# Covering a hydrophobic patch on a DUF222 domain

A surface rich in leucine, isoleucine, phenylalanine and tryptophan poses a problem of fit: a binder has to cover these oily groups while leaving partners for the charges and backbone groups among them. The site considered here, on a DUF222 domain-containing protein from Mycolicibacterium mucogenicum, is such a surface, built from helices and loops. All structures and binding effects below are computed, so however plausible, they remain predictions.

Target sequence: MGLTDPAAVEEAYAAYEAAQARLATLDYSGLPIAALLGLLSRRETLRCTAEAVDHQILTAAQTQATAKEIGAKDWPEVLHVRHRISREEARRRVRDTDNLGPRSAITGEPLGPVWELVAAAVAEGAINAEHIAVITWFFGKLPLWAADPI

Starting 87-residue minibinder: DSKKYKEQFRALAEEMILQVLMAKDFDFDEDFDFDDLSDEEKFEKILSRIFEVYQQIKENGESFLDAESEEAFTPNFKQLLAYALNR

Predicted structure:
């Protein structure tokens, strides 16, 4: 049951790119301030939802191949080289994908992300990468700080 | 079943921290990224806000724990969060 439709993916990305190009040509100077602030909020929401799509794509890539099979020592290096982003940012993207991307059981059945509610919030555009970093940090500290009476 | 309670509280923990971060009075600099605070102090500030959200959930009658679990819960809130989130 091959559900991937490469032509549909290409068509969707072409349409998205055309829409973005059009947004870049608009004249926003005549809009009232409330409308401008509303558009900035809509852009922030879209920026947040884009992370959810990245998690899906990177998860699919990681399922198909190891980083070594594509010429890198690990997945952060793949992103670091291809996108010319810092190693630290590449590690952040991979870590967020590990926690928030879709998973599959050994049997092949789909599992939800490790943090299902956080992943849903990202997909809705309610939180951004800075919020995810706080969540990741806080949950990582819990085992250390909860067990240490003072 | 202890596995079911752990899963329920993990979802509650995710919801609570999401409410903290999405609250309209949340200030990223004031509530998390203070230059002068130690990591322990930052952790305790976020934990305090999470506990406030939990108190609101209880006052609104929303509970993910049965009554007996709620009685055991309050004294060890931090440890229960750690238990539920540790895999």
């Amino acid at each position: 049951m091959g559900l991937t439709d490469p032509a549909a993916v290409e068509e969707a990305y072409a349409a998205y790119e055309a829409a973005q190009a059009r947004l870049a040509t608009l004249d926003y100077s005549g809009l009232p301030i409330a409308a401008l602030l509303g558009l900035l909020s809509r852009r922030e929401t879209l920026r947040c939802t884009a992370e959810a799509v990245d998690h899906q794509i990177l998860t699919a890539a990681q399922t198909q191949a190891t980083a070594k099979e594509i010429g890198a020592k690990d997945w952060p290096e793949v992103l670091h080289v291809r996108h010319r982003i810092s190693r630290e940012e590449a590690r952040r993207r991979v870590r967020d994908t590990d926690n928030l991307g879709p998973r599959s059981a050994i049997t092949g059945e789909p599992l939800g992300p490790v943090w299902e509610l956080v992943a849903a919030a990202v997909a809705e555009g309610a939180i951004n990468a800075e919020h995810i970093a706080v969540i990741t940090w806080f949950f990582g500290k819990l085992p250390l700080w909860a067990a240490d009476p003072i | 079943d202890s596995k079911k309670y752990k899963e329920q509280f993990r979802a509650l923990a995710e919801e609570m921290i999401l409410q903290v971060l999405m609250a309209k009075d949340f200030d990223f600099d004031e509530d998390f990224d203070f230059d002068d605070l130690s990591d322990e102090e930052k952790f305790e500030k976020i934990l305090s806000r999470i506990f406030e959200v939990y108190q609101q959930i209880k006052e609104n009658g929303e509970s993910f724990l049965d009554a007996e679990s709620e009685e055991a819960f309050t004294p060890n809130f931090k440890q229960l969060l750690a238990y539920a989130l540790n895999r």

Residues numbered 114 to 150 are the target's, and all lower numbers belong to the binder. Each candidate is made from the working design, the best so far, and compared with it.

## 1. A13F

A13, in the binder's first helix, only grazes target F139. Replacing it with phenylalanine gives a predicted gain, and A13F enters the working design. The new ring lies against both F138 and F139, probably covering aromatic surface that a methyl group cannot reach. Binder Y5 and R10 also pick up contacts.

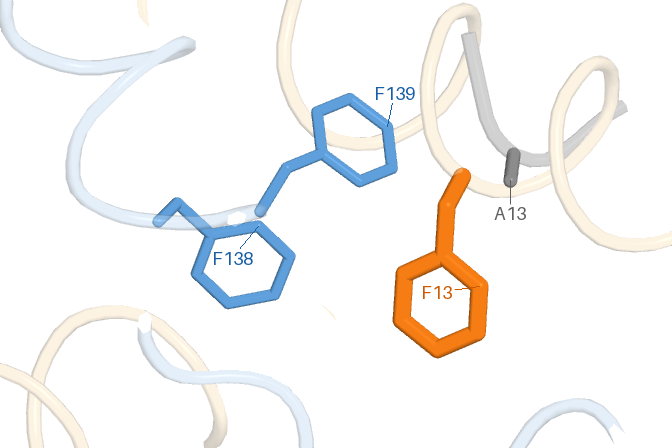
A13F beside target F138 and F139, with the old side chain in gray, the new one in orange and target residues in blue. Only one of the repeated predictions is pictured each time, with dashes for its possible hydrogen bonds; the description keeps to bonds found in a majority of the models.

## 2. L47Q

L47, in helix 2, rests on target F138. With glutamine here, the candidate underperforms badly in silico and is dropped. Q47 holds no lasting contact, the binder shifts, and Y5 loses the target's A147 to P149 stretch. A polar amide seems a poor replacement for leucine against this ring.

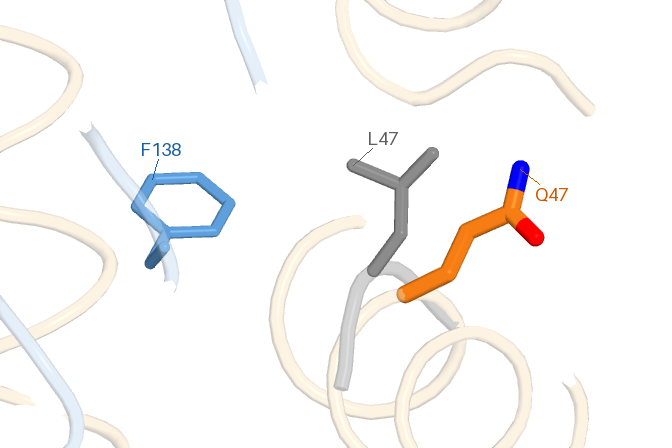
L47Q with target F138.

## 3. E14N, L21Q and L47A

In helix 1, E14 lies against target W115, L117, V118 and F139 and hydrogen-bonds to the backbone of E116 through V118, while L21 meets H131 and I135. L47 in helix 2 touches F138. The three changes together bring a large predicted loss and are discarded. The model finds no reliable placement for this binder. Shortening a hydrogen-bonding side chain and removing two leucines could each contribute, but their effects cannot be separated.

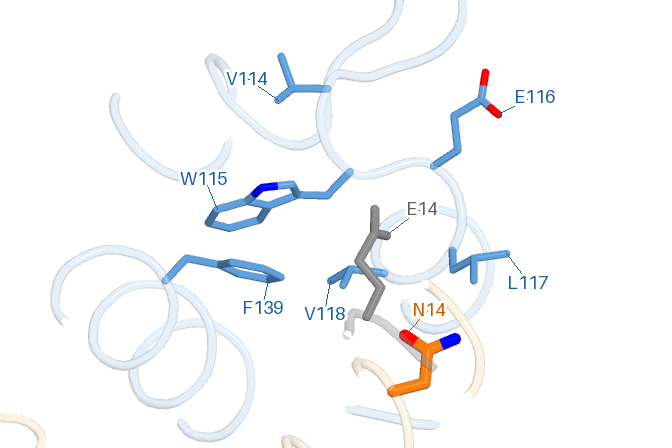
E14N, with the variant laid onto the earlier design's pose, beside target V114 to V118 and F139.

## 4. I46F

I46, in helix 2, contacts target W137 and F138. Phenylalanine is predicted to be harmless but no better, so isoleucine stays. The ring also reaches V134, and binder D39 and E40 gain polar interactions, while F43 loses L142. The gains and the loss may offset each other.

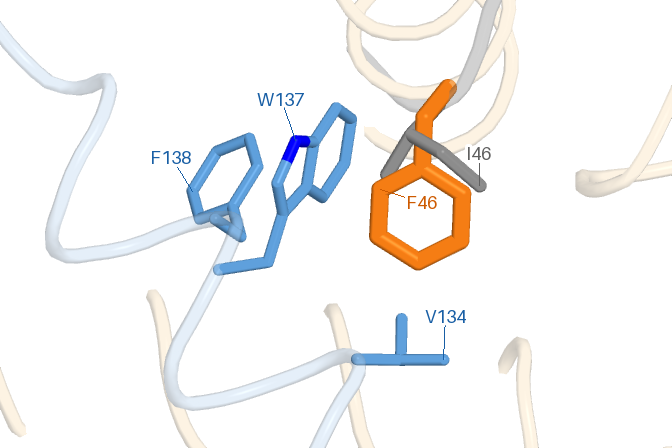
I46F among target V134, W137 and F138.

## 5. R10N, E14Q and Y83W

R10, in helix 1, hydrogen-bonds to the target's V114 backbone and touches W115 and F139. E14 binds the E116 to V118 backbone, and Y83 in helix 3 leans on W145. This candidate outperforms the working design in silico, and all three changes are carried forward.

N10 merely brushes F139, Q14 keeps the glutamate's contacts, and W83 spans P143 as well as W145. Glutamine has the same reach as glutamate without a charge to bury, and tryptophan offers a broader face than tyrosine. Either might help, but no single change can be credited.

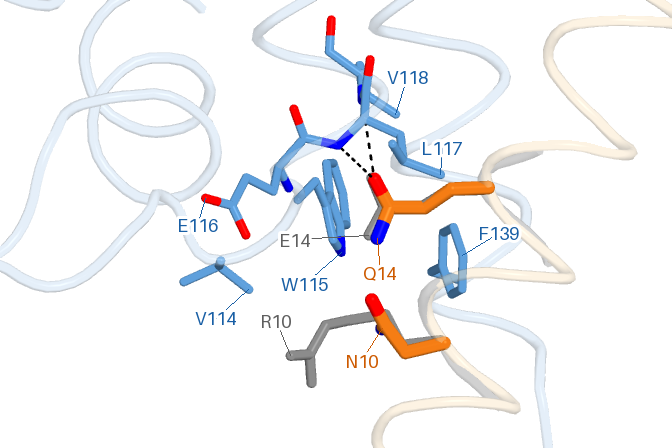
E14Q and R10N near target V114 to V118 and F139.

## 6. A11Q, L18I and Q79R

In helix 1, A11 skims target L117, and L18 sits among L117, V118, A121 and I127. Q79 in helix 3 touches W145. The combination is expected neither to help nor to hurt and is not adopted. Q11 remains marginal, I18 loses I127, and R79 adds I150. The altered branching at 18 appears tolerable, at least in this company.

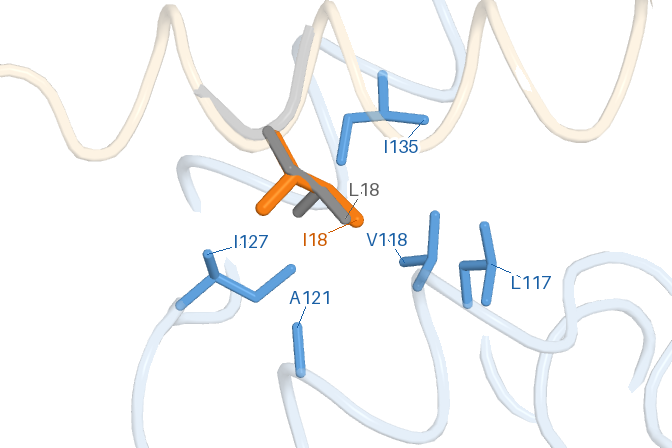
L18I with target L117, V118, A121, I127 and I135.

## 7. A11Q

Here A11, with its faint contact to target L117, changes alone. The prediction is essentially unchanged, and alanine remains. Q11 only grazes E116 and L117, which suggests a rim position where glutamine has little to do.

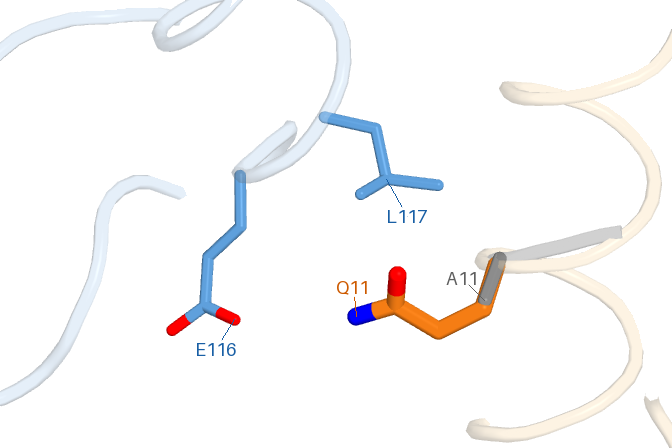
A11Q beside target E116 and L117.

## 8. Y5V, A11F and F32Y

Y5, early in helix 1, covers target A147, D148 and P149. A11 lies just at the edge of L117, and loop residue F32 touches V134. These changes are predicted to be very harmful together and are rejected. F11 does engage L117, but V5 and Y32 both lose touch with the target, and binder F9 and F28 shed contacts too. Losing aromatic coverage in two separate places is a plausible cause, though the share of each change is unknown.

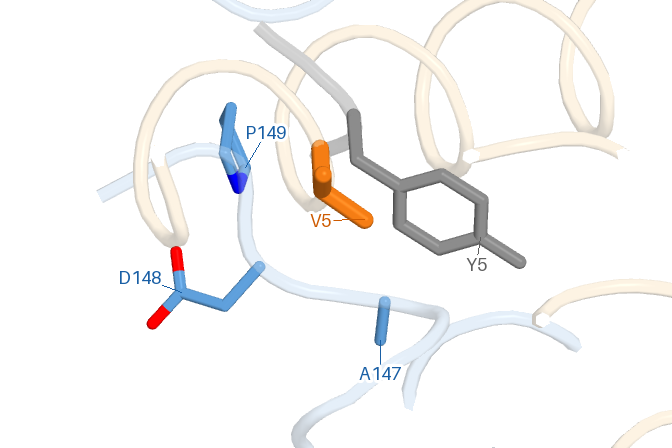
Y5V with target A147, D148 and P149.

## 9. F28L

F28, in the loop after helix 1, contacts target E130, H131 and V134. Leucine yields neither a predicted gain nor a loss, and the working design keeps F28. L28 retains only E130, so the ring's other contacts appear dispensable.

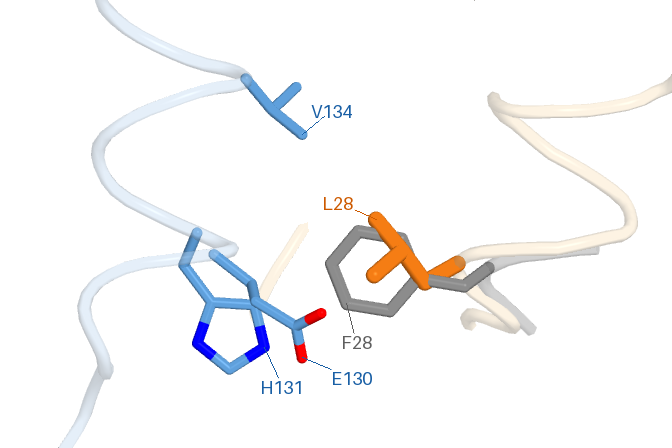
F28L near target E130, H131 and V134.

## 10. A72L

A72, in helix 3, has no consistent partner on the target. The leucine candidate performs about equally in silico and is set aside. L72 reaches target P149, but this peripheral contact may bury too little surface to matter.

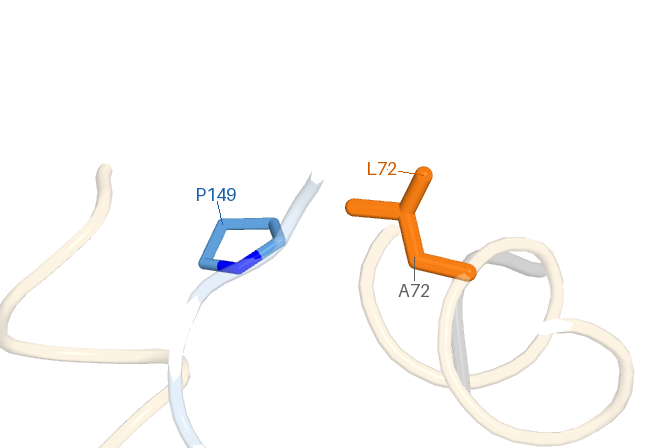
A72L beside target P149.

## 11. D39L

D39, in helix 2, lies against target W137 and K141 and forms a salt bridge with the lysine. Leucine is expected to hurt considerably, so the aspartate stays. L39 still touches W137 but no longer meets K141. The likely cost is the charge pair, which a hydrocarbon of similar size cannot replace.

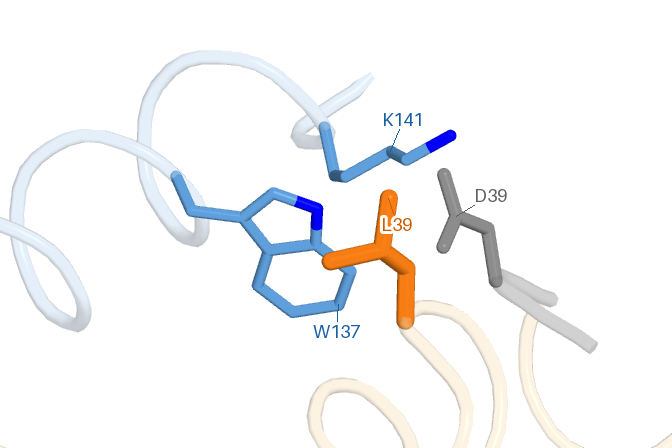
D39L with target W137 and K141.

## 12. E15D

E15, in helix 1, makes only glancing contact with target L117. Shortening it to aspartate is predicted to be neutral, and the change is not kept. D15 is just as marginal, although binder F64 now reaches L117. Side-chain length seems to matter little for an acid at this edge.

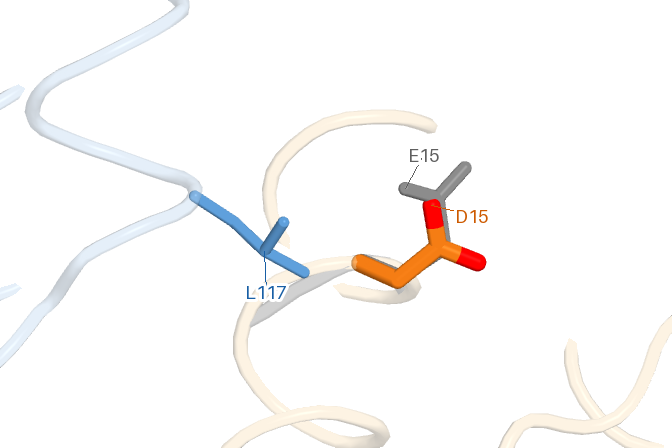
E15D beside target L117.

## 13. I17A

I17, in helix 1, nestles against target I135 and F138. Cutting it back to alanine produces a large predicted loss, and isoleucine is retained. A17 scarcely reaches F139, and binder F9, L21 and F28 each lose a contact, although F13 gains L142. The missing bulk probably leaves a central gap that loosens the surrounding fit.

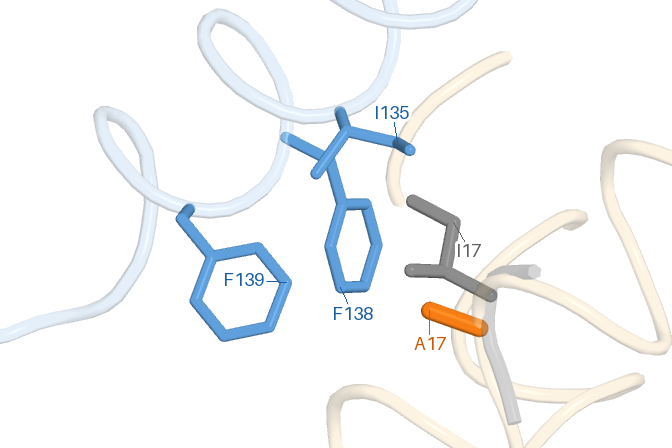
I17A among target I135, F138 and F139.

## 14. F43Y

F43, in helix 2, is surrounded by target W137, F138, K141 and L142. The tyrosine candidate underperforms in silico and goes no further. Y43 hydrogen-bonds to the backbone of F138 and L142 but gives up its packing against L142. Those bonds may not repay the cost of taking a hydroxyl out of water and fitting it into a snug site.

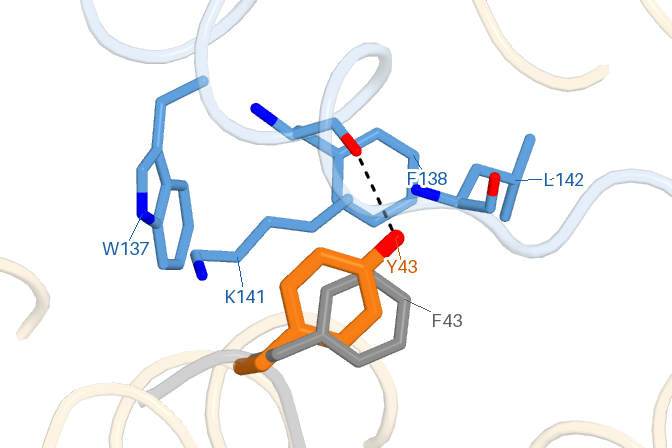
F43Y with target W137, F138, K141 and L142.

## 15. I50M

I50, further along helix 2, touches target F138. Methionine is predicted to be helpful and joins the working design. M50 has the same partner, while binder F13 now also reaches L142. A flexible, unbranched side chain may let this hydrophobic cluster settle better, though the contacts alone do not establish the reason.

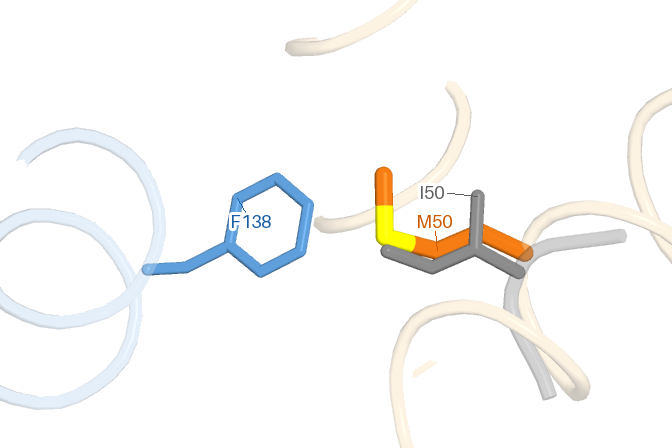
I50M against target F138.

## 16. Y5L, F9L and E59A

In helix 1, Y5 covers target A147 to P149, and F9 meets L142, A146 and A147. E59 in helix 2 makes no regular target contact. The result is a predicted loss, and none of the changes is kept. All three new residues stay clear of the target, and binder K6, N76 and Q79 lose contacts as well. As in candidate 8, a smaller aliphatic residue at 5 fails to hold this stretch. The rings may supply necessary reach, but neither is tested alone.

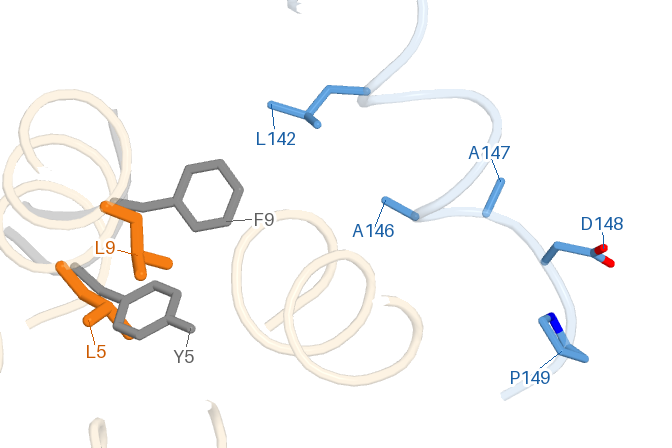
Y5L and F9L near target L142 and A146 to P149.

## 17. M22L

M22, in helix 1, sits against target A126 and I127. Leucine is predicted to be harmless, with no advantage, so methionine stays. L22 keeps both partners, and binder N76 gains a hydrogen bond to the A146 backbone. Either medium-sized hydrophobic side chain appears to suit this spot.

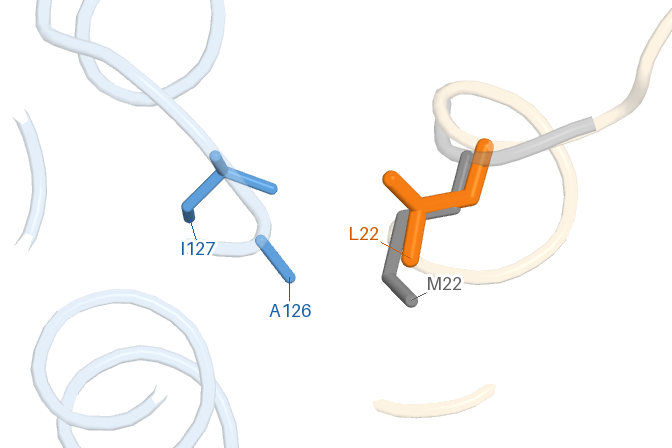
M22L with target A126 and I127.

## 18. Q79R

Q79, in helix 3, lies along target W145. Arginine on its own leaves the computed outcome about level, as did the combination in candidate 6, and is not adopted. R79 keeps the W145 contact, presumably because either long side chain can rest against the ring.

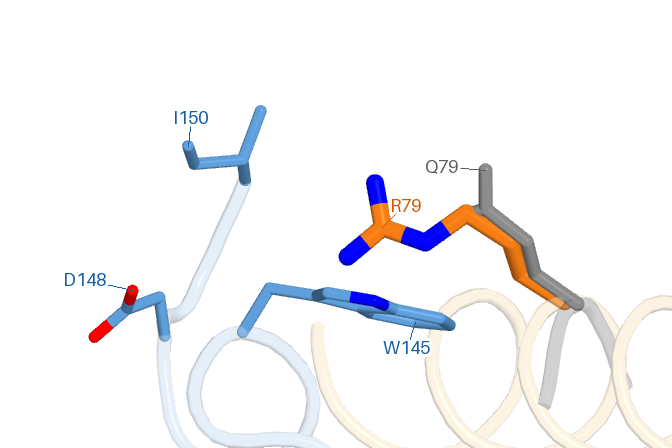
Q79R near target W145, D148 and I150.

## 19. N76M

N76, in helix 3, hydrogen-bonds to the target's D148 backbone and touches I150. Methionine is not expected to help or hurt appreciably, and asparagine remains. M76 contacts A146 instead, binder F9 gains P149, and Y5 and K6 lose contacts. This edge seems able to trade one arrangement for another.

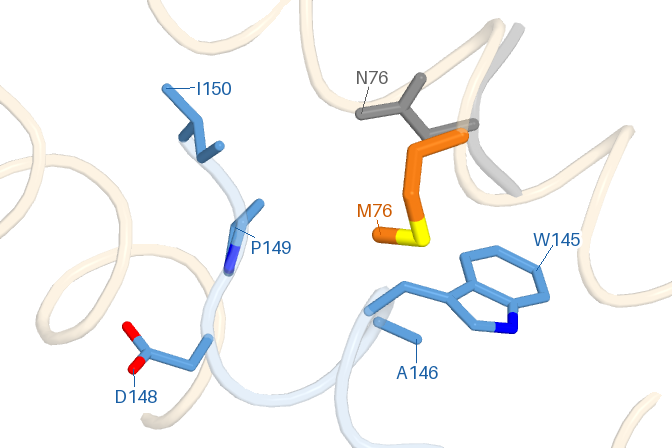
N76M beside target W145, A146 and D148 to I150.

## What the predictions favor

The best design overall is candidate 15, which carries R10N, A13F, E14Q, I50M and Y83W. It shows a large predicted gain over the start, and its interface is modelled with confidence.

Final sequence: DSKKYKEQFNALFQEMILQVLMAKDFDFDEDFDFDDLSDEEKFEKILSRMFEVYQQIKENGESFLDAESEEAFTPNFKQLLAWALNR

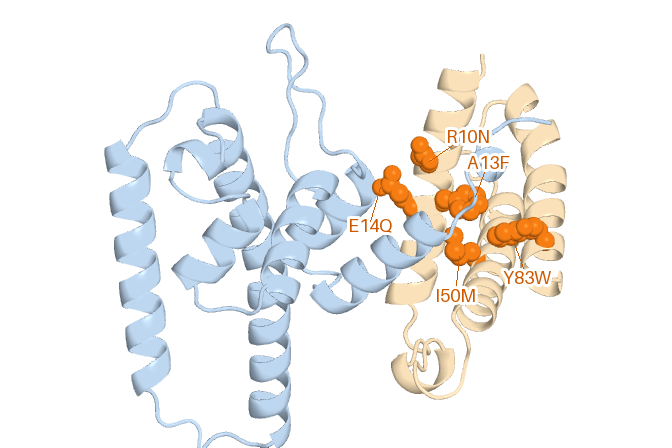
The final complex, with the target in pale blue, the binder in pale orange and side chains that differ from the start as orange spheres.

The predictions chiefly favor close hydrophobic coverage of target F138 and its neighbors I135, F139 and L142. On the binder, that means an aromatic ring at 13, isoleucine's bulk at 17, phenylalanine at 43, leucine at 47 and methionine at 50. Binder L18, L21 and M22 extend the coverage toward target V118, I127 and V134.

Two polar features accompany this core. Binder D39 pairs with target K141, and the predictions strongly prefer it to leucine. At binder position 14, glutamine and glutamate both reach the target's E116 to V118 backbone. Rings at binder positions 5 and 9 and tryptophan at 83 cover the target's L142 to P149 region, although support for these, and for Q14, comes from combined changes.

Binder positions 15, 22, 28, 46, 72, 76 and 79 accept the substitutions tried without a predicted gain, as does 11 with glutamine, so an added contact is no guarantee of improvement. What the predictions advise against is shrinking the binder's central residue 17, introducing polar groups at 43 or 47, and giving up the charged partner for target K141.